Designing an antibody Fv against a Pseudoscardovia radai DUF4176 protein

The starting design was an antibody Fv modelled on a largely hydrophobic face of a DUF4176 domain-containing protein from Pseudoscardovia radai. The first two VH loops lay over strands and loops, while CDR-H3 and VL met a helical stretch and the loop following it. All effects on binding described here, like the structures, were predicted by a model and not measured at the bench.

Target: MSSDEQIILPLGSIVHVKGGTEEQRLMIVARGSLTEVDGTTGYFDYAAVSCPEGLVDASQMLFFNREDVKDVVFVGFRDAREQFFAEHYDQVVSATPYPKLHVTREDSHE

Starting design: VH: QVQLVQSGAEVKKPGASVKVSCKASGYTLLLYSTSWVRQAPGQGLEWMGVIFLNGKTKYAQKLQGRVTMTTDTSTSTAYMELRSLRSDDTAVYYCARGWFFAFDVWGQGTTVTVSS VL: DIQMTQSPSSLSASVGDRVTITCRASEDISIVLSWYQQKPGKAPKLLIYAAEVLQTGVPSRFSGSGSGTDFTLTISSLQPEDFATYYCQQARSPTTFGQGTKLEIK

Computed backbone of the complex, before any changes:
Amino acid sequence: MSSDEQIILPLGSIVHVKGGTEEQRLMIVARGSLTEVDGTTGYFDYAAVSCPEGLVDASQMLFFNREDVKDVVFVGFRDAREQFFAEHYDQVVSATPYPKLHVTREDSHE
Amino acid sequence: QVQLVQSGAEVKKPGASVKVSCKASGYTLLLYSTSWVRQAPGQGLEWMGVIFLNGKTKYAQKLQGRVTMTTDTSTSTAYMELRSLRSDDTAVYYCARGWFFAFDVWGQGTTVTVSS
Amino acid sequence: DIQMTQSPSSLSASVGDRVTITCRASEDISIVLSWYQQKPGKAPKLLIYAAEVLQTGVPSRFSGSGSGTDFTLTISSLQPEDFATYYCQQARSPTTFGQGTKLEIK
């Protein structure tokens, strides 16, 4: 129930994701948003855009979770308001009736 | 200065359709869901439906088949169309930005009056 | 659908009073509950999300509490600008609002 793993990263953080290349740098631009995938309403921890391309259109946004992060290239800005959000994020998402959506990767057996 | 600015008041006859626009400024519609909420005169708030980040929609059951919600990202504008209008559709119609299971930014409202 | 019932329907109070408004859900919604303020002729304004978290820019005299089915909005020292109608909202699908509580001066 409790997670002592990753704290939700600030907006503007740049990451590599598992199954991606070193050249694919993703900037986090949204967190914990409700969406619908395959008829299921749920959430992802992160929505991100490619660096340096940015947000060109919705089809180029990538959705993934904290467990999908390979490593952190840059940690975004943290002030008191961001810290407060991060501290409450787990409480809210763990209590919501909406399921956490998950990324499916073909190379998960490697 | 994040805001939502809606189109002006409409007067319609029963059986007609209305399409209300909701222009976002200070943010991109691609990063947030947009809901529509209406309020009949002297009444409370009634959720109508939502358009999600990925363009999928979910509508209140009582409105299914009569409502369509869309976005135009090139103009940063969300739209709600309600067809086959009845007198009990007379209300103020709001668009609202969805954030973290709440509605954190609201449009100013669009009054739609349906009368013969 | 989850029914949200607010109490009281209306309330008269004086500037400086402590005011409490309650909201009850017909089934467990955990802490996924928001509060809104609406003044006549204006759109609703988000006050509190996740039952107790104050939205940015909302005065600290507002507070929220509760989990499960019973929730409370408290205004610790009423100000002239706080006279409005207050709504609770649950975020499970489909989203529903309480019927509102009108807070009047005097």

Numbering is sequential along each chain. Binder residues are marked VH or VL, and all others belong to the target. Each round edited the parent sequence, the best design up to that point.

Round 1 tried VH F101Y + VL S30G. The CDR-H3 phenylalanine had rested among target L34, V92, T96 and Y98, and the serine had hydrogen-bonded to the A95 backbone. The pair was predicted to impair binding and was dropped. The variant could not be placed reliably, so a hydroxyl crowding a nonpolar site and a lost serine bond were only possible causes.

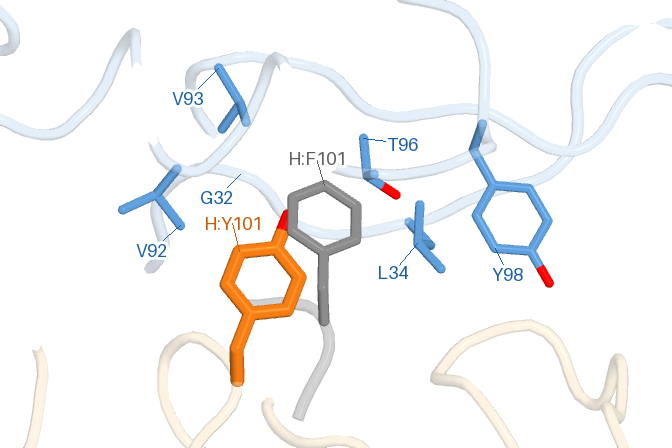
VH F101Y near target L34, V92, T96 and Y98, with the old side chain gray, the new one orange and the target blue. The close-ups each come from a single predicted structure, whose polar contacts are dashed; a bond that most other predictions lack is treated as absent in the text.

Round 2 made VL S93G in CDR-L3, where the serine's backbone had hydrogen-bonded to target Y98. This variant was predicted to bind more weakly and was set aside. Its placement was uncertain, but glycine may have loosened a loop that, in this parent sequence, relied on backbone bonds to Y98.

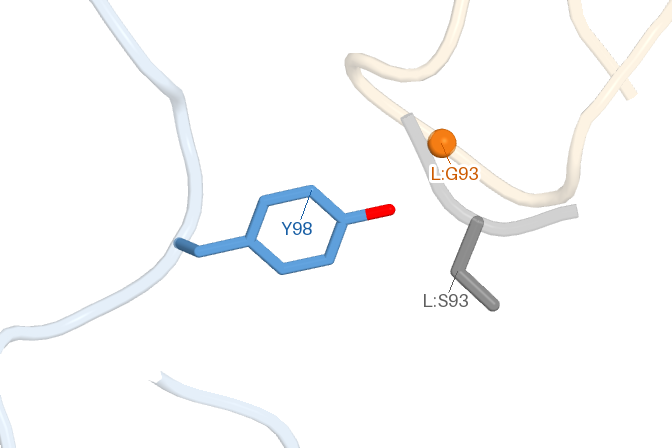
VL S93G beside target Y98, laid onto the earlier design's pose.

Round 3 combined VL V32L + VL R92Y + VL P94D. The valine had touched target T96 and P97, the arginine had lain against P97, and the proline had no steady partner. The edits were predicted to stabilize the complex greatly and entered the parent sequence. Leucine now met A95 and T96, tyrosine covered P97, and aspartate grazed Y98. An aromatic ring against proline plausibly helped, though no edit was isolated. The gain came even though Y98 lost its backbone bonds from VL A91 and VL S93 and its packing with VH F101.

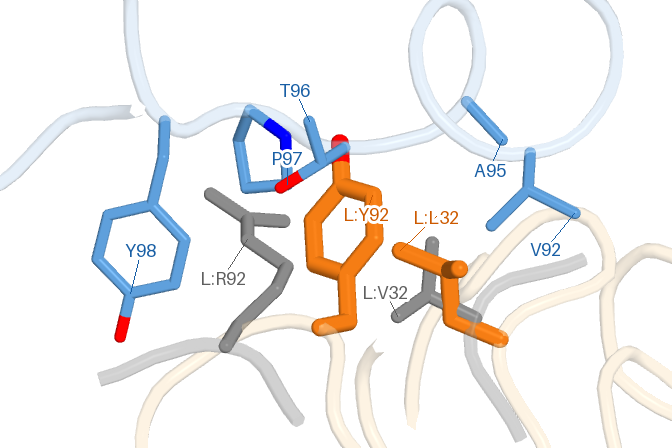
VL V32L + VL R92Y with target A95, T96 and P97.

Round 4 introduced VH L31F + VH S33N in CDR-H1. The leucine had contacted target V29 and L55, while the serine had made no lasting contact. Binding was predicted to improve, and both edits were kept. Phenylalanine lay against V29 and M61, asparagine hydrogen-bonded to the L34 backbone, and VH N54 gained contact with F63. Fuller hydrophobic packing, the new bond or both may have contributed.

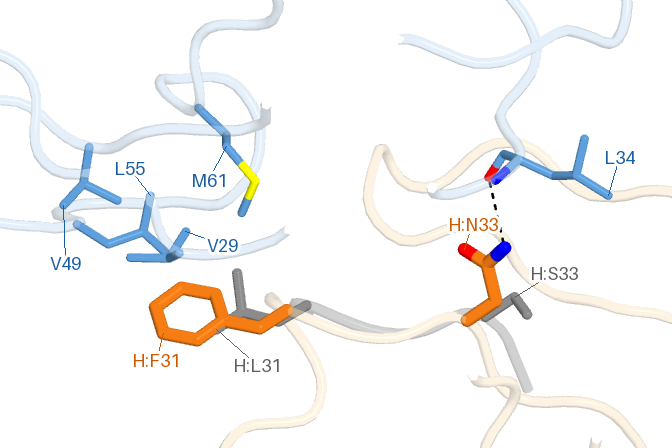
VH L31F + VH S33N with target V29, L34, L55 and M61.

Round 5 tested VH N54H + VH F101K. The asparagine had hydrogen-bonded to target T35 and the E36 backbone and touched F63; the phenylalanine had contacted L34, V92 and T96. The pair was predicted to destabilize the complex severely and was discarded. No dependable structure emerged. Histidine may have disrupted the bonds, and lysine would probably have put a charge among nonpolar groups.

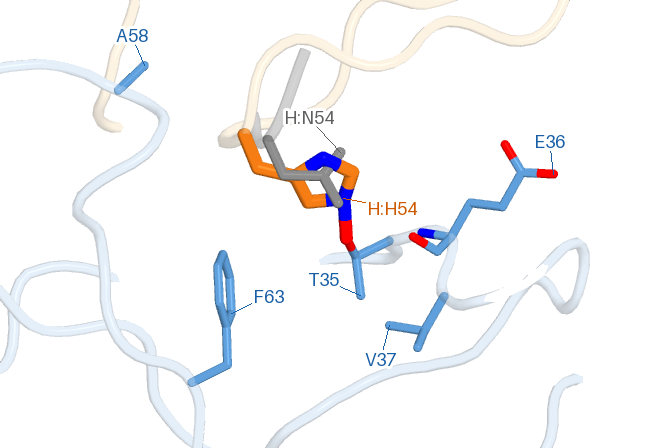
VH N54H with target T35, E36 and F63.

Round 6 made VH L53S + VH K56H + VL S93A. The leucine had sat against target S33, M61 and F63, the lysine against E36, and the serine at the edge of Y98. Predicted to bind more weakly, the variant was dropped. Histidine and alanine preserved their positions' contacts, but the new serine only brushed F63, which VH N54 also left. Lost hydrophobic packing seemed the likeliest cause.

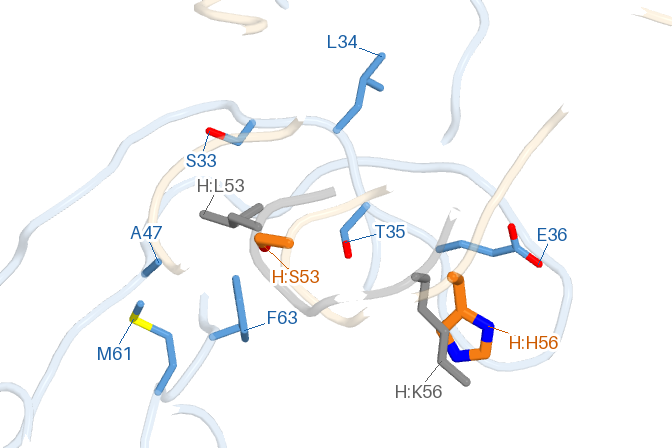
VH L53S + VH K56H with target S33, E36, M61 and F63.

Round 7 paired VH F31L + VH F52L. The first ring had touched target V29 and M61, the second L34, T35, E36 and T41. These edits were predicted to impair binding and were not kept. VH L52 reached the same residues, but VH L31 lost M61. Neighbors gained contacts with L34 and E36, while VH N54 lost F63 and VL D94 lost a bond to Y98. Leucine perhaps filled one or both sites less well.

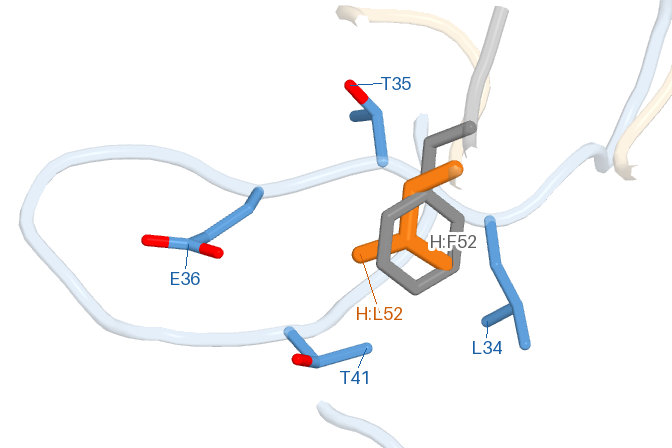
VH F52L with target L34, T35, E36 and T41.

Round 8 tried VH F52S + VH L53V + VL Y49W. The phenylalanine had covered target L34 through E36 and T41, and the leucine S33, M61 and F63; the framework tyrosine had no regular partner. The variant was predicted to bind far more weakly and was discarded. Serine only skimmed L34 and T35, valine retained just F63, and VL T56 lost a hydrogen bond to R81. Tryptophan reached H88, apparently too little to offset the thinner CDR-H2 packing.

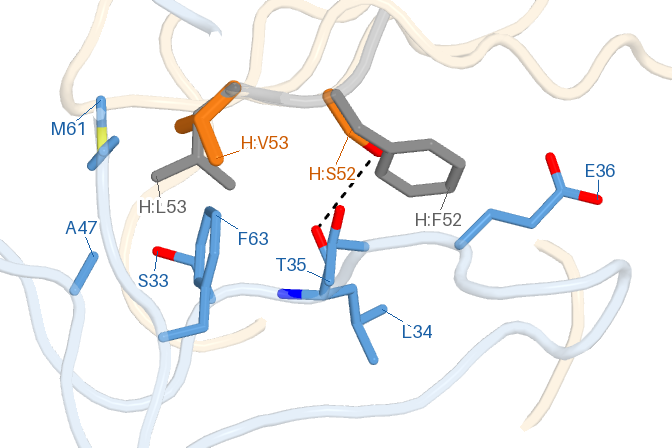
VH F52S + VH L53V with target S33, L34, T35, M61 and F63.

Round 9 made VL Y92I, replacing the ring that lay on target P97. This edit alone was predicted to destabilize the complex greatly, so tyrosine stayed. Isoleucine shifted to A95 and T96, with a backbone bond to T96. Although new contacts formed elsewhere, VH W99 lost F85, VH F100 lost Y89 and VH F101 lost L34. The ring on P97 probably helped to position the whole Fv.

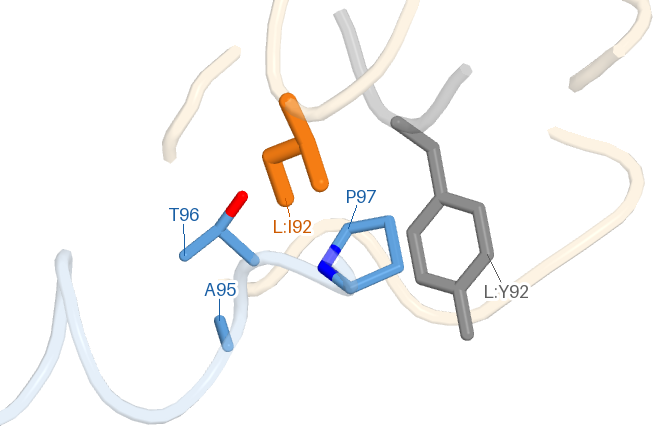
VL Y92I with target A95, T96 and P97.

Round 10 tested VL D94L, at a residue whose backbone hydrogen-bonded to target Y98 in the parent sequence. Predicted binding was essentially unchanged, and aspartate was retained. Leucine made the same backbone bond, suggesting that the charge mattered little.

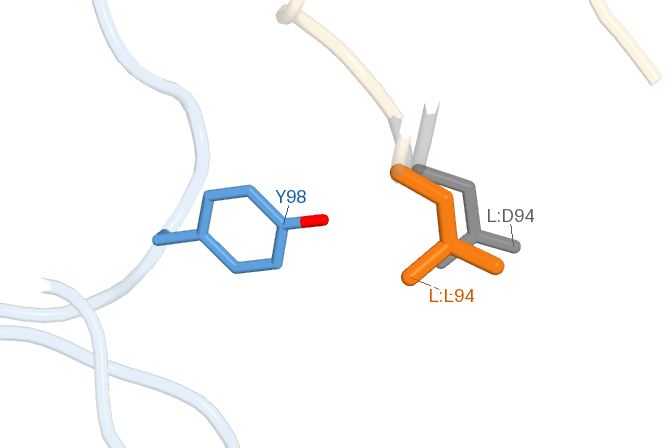
VL D94L beside target Y98.

Round 11 combined VL V53I + VL S93G. The CDR-L2 valine had leaned on target F84, and the serine had only grazed Y98. The pair was predicted to improve binding and was carried forward. Both positions kept their partners, while VL D94 lost its bond to Y98, so the contacts offered no clear explanation. Isoleucine may have fitted F84 more fully. Glycine, unfavorable in round 2, was perhaps tolerated because this position had already lost its own bond to Y98.

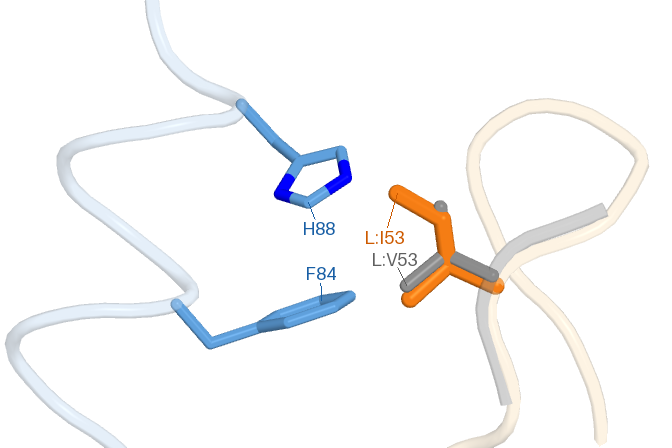
VL V53I with target F84 and H88.

Round 12 introduced VH F100G + VL Y92F. The phenylalanine had nestled among target F85, Y89, V92 and V93, and the tyrosine against P97. The edits were predicted to destabilize the complex and were dropped. VL F92 still covered P97, but glycine scarcely reached V92; VH L53 also lost S33, and VL S30 lost A95. Vacating the hydrophobic helical surface was the more probable cost.

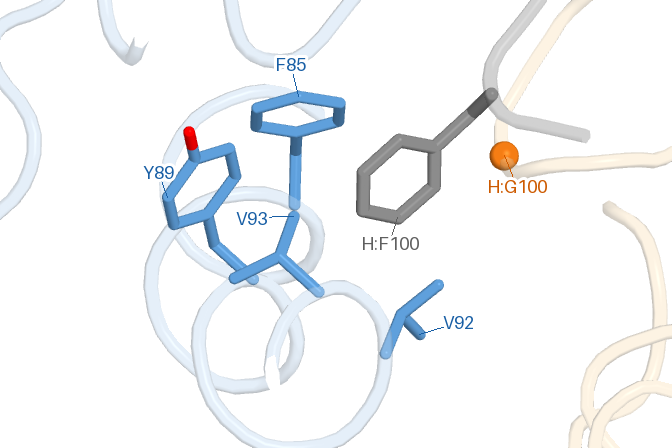
VH F100G with target F85, Y89, V92 and V93.

Round 13 made VL E52D, shortening a glutamate that had just reached target Q91. The variant was predicted to bind about as tightly, and the parent sequence stood. Aspartate had no consistent contact, as might suit a peripheral position.

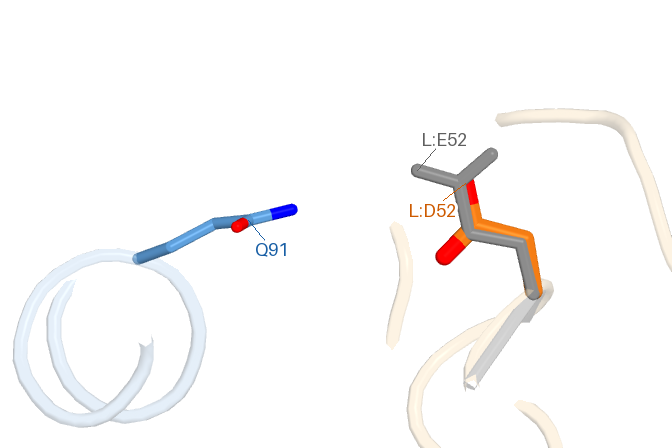
VL E52D beside target Q91.

Round 14 tried VH F31L + VH N33S + VL L32P. The phenylalanine had contacted target V29, L55 and M61, the asparagine had bonded to the L34 backbone, and the leucine had touched A95 and T96. The set was predicted to impair binding severely and was discarded. VH L31 kept only V29, serine lost the bond, and proline kept only A95. Weakening both chains' hold likely outweighed contacts gained with T41 and Y98.

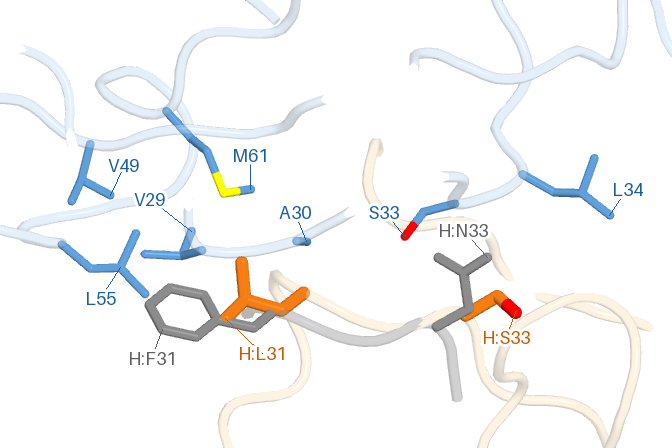
VH F31L + VH N33S with target V29, L34, L55 and M61.

Round 15 tested VH L30V + VH F52H + VH K58Y. The leucine had met target L55, D57 and A58, the phenylalanine had spanned L34 through E36, and the lysine had brushed T41 and Y98. The complex was predicted to be about equally stable, and no edit was kept. Valine held L55 and A58, histidine held L34 and T35, tyrosine found no steady partner, and VH F101 gained V93. The changes may have been mild or may have cancelled out.

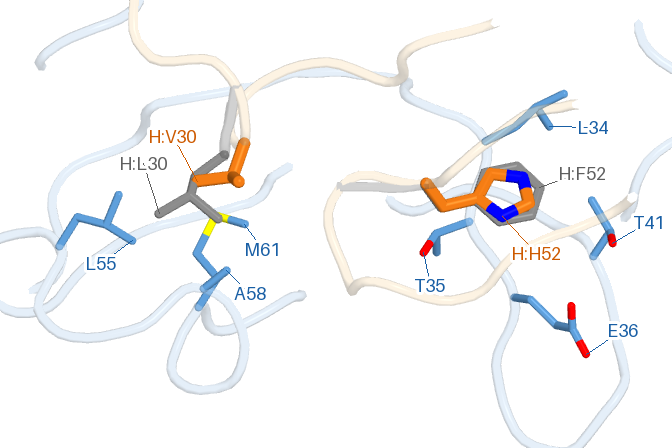
VH L30V + VH F52H with target L34, T35, L55 and A58.

Round 16 paired VH N33Q + VL Y92L, replacing the residues that bonded to the target L34 backbone and covered P97. The variant was predicted to bind much more weakly and was dropped. Its position on the target was unresolved. Glutamine may have been too long for the bond, and leucine, like isoleucine, may have been a poor substitute for a flat ring.

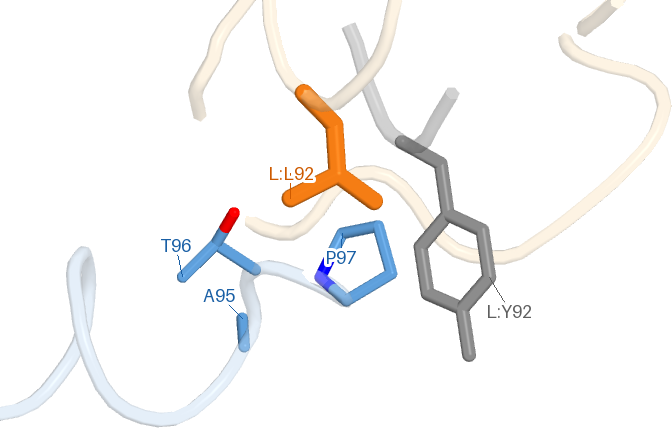
VL Y92L with target A95, T96 and P97.

Round 17 made VH L30A, where the CDR-H1 leucine had lain against target L55, D57 and A58. The edit was predicted to stabilize the complex and was kept. Alanine made only glancing contact with L55, A58 and M61, while VH F101 gained V93. The contacts did not fully explain this, though less bulk beside the D57 loop may have let the Fv settle better.

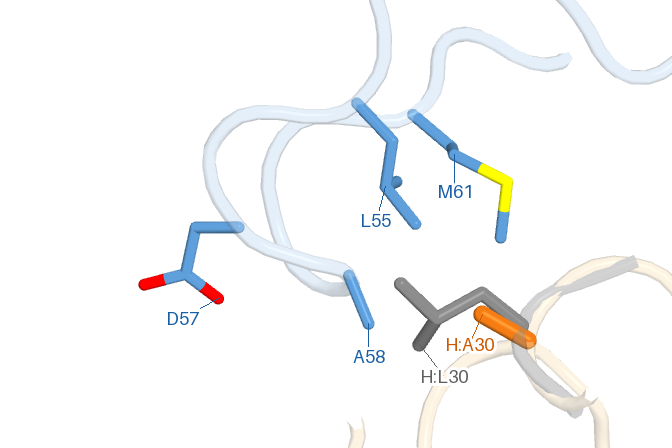
VH L30A with target L55, D57, A58 and M61.

The best design overall carried VH L30A + VH L31F + VH S33N + VL V32L + VL V53I + VL R92Y + VL S93G + VL P94D. It was predicted to bind far more tightly than the start, with a confidently modelled interface.

Final design: VH: QVQLVQSGAEVKKPGASVKVSCKASGYTLAFYNTSWVRQAPGQGLEWMGVIFLNGKTKYAQKLQGRVTMTTDTSTSTAYMELRSLRSDDTAVYYCARGWFFAFDVWGQGTTVTVSS VL: DIQMTQSPSSLSASVGDRVTITCRASEDISILLSWYQQKPGKAPKLLIYAAEILQTGVPSRFSGSGSGTDFTLTISSLQPEDFATYYCQQAYGDTTFGQGTKLEIK

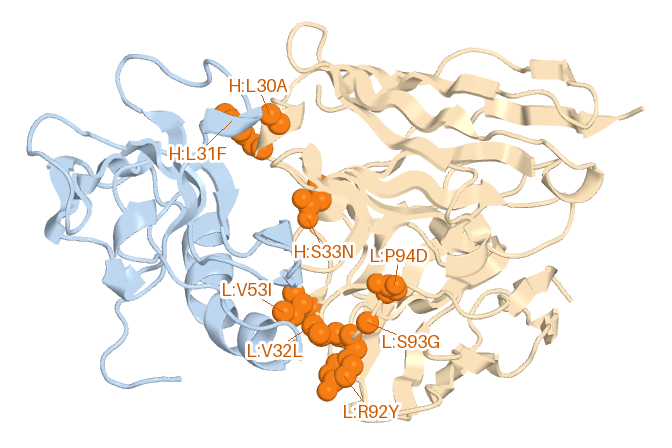
The final complex, with the target pale blue, the binder pale orange and side chains that differ from the start as orange spheres.

The predictions favored aromatic and hydrophobic side chains across this face. The clearest case was a ring at VL 92 against target P97. Evidence from combined edits supported VH F31 against V29, V49, L55 and M61, VH F52 and VH L53 over S33 through E36 and F63, and VH F100 and VH F101 on the helical surface around V92. The favored design also placed VL L32 by A95 and T96 and VL I53 by F84 and H88, while VH N33 and VH N54 supplied short amides that bonded to the L34 through E36 segment.

The predictions preferred a small residue at VH 30 and were indifferent to the single swaps at VL 52 and VL 94. They disfavored an aliphatic residue at VL 92, along with combinations that shrank the central hydrophobic side chains sharply, made VH 101 more polar or replaced either bonding asparagine.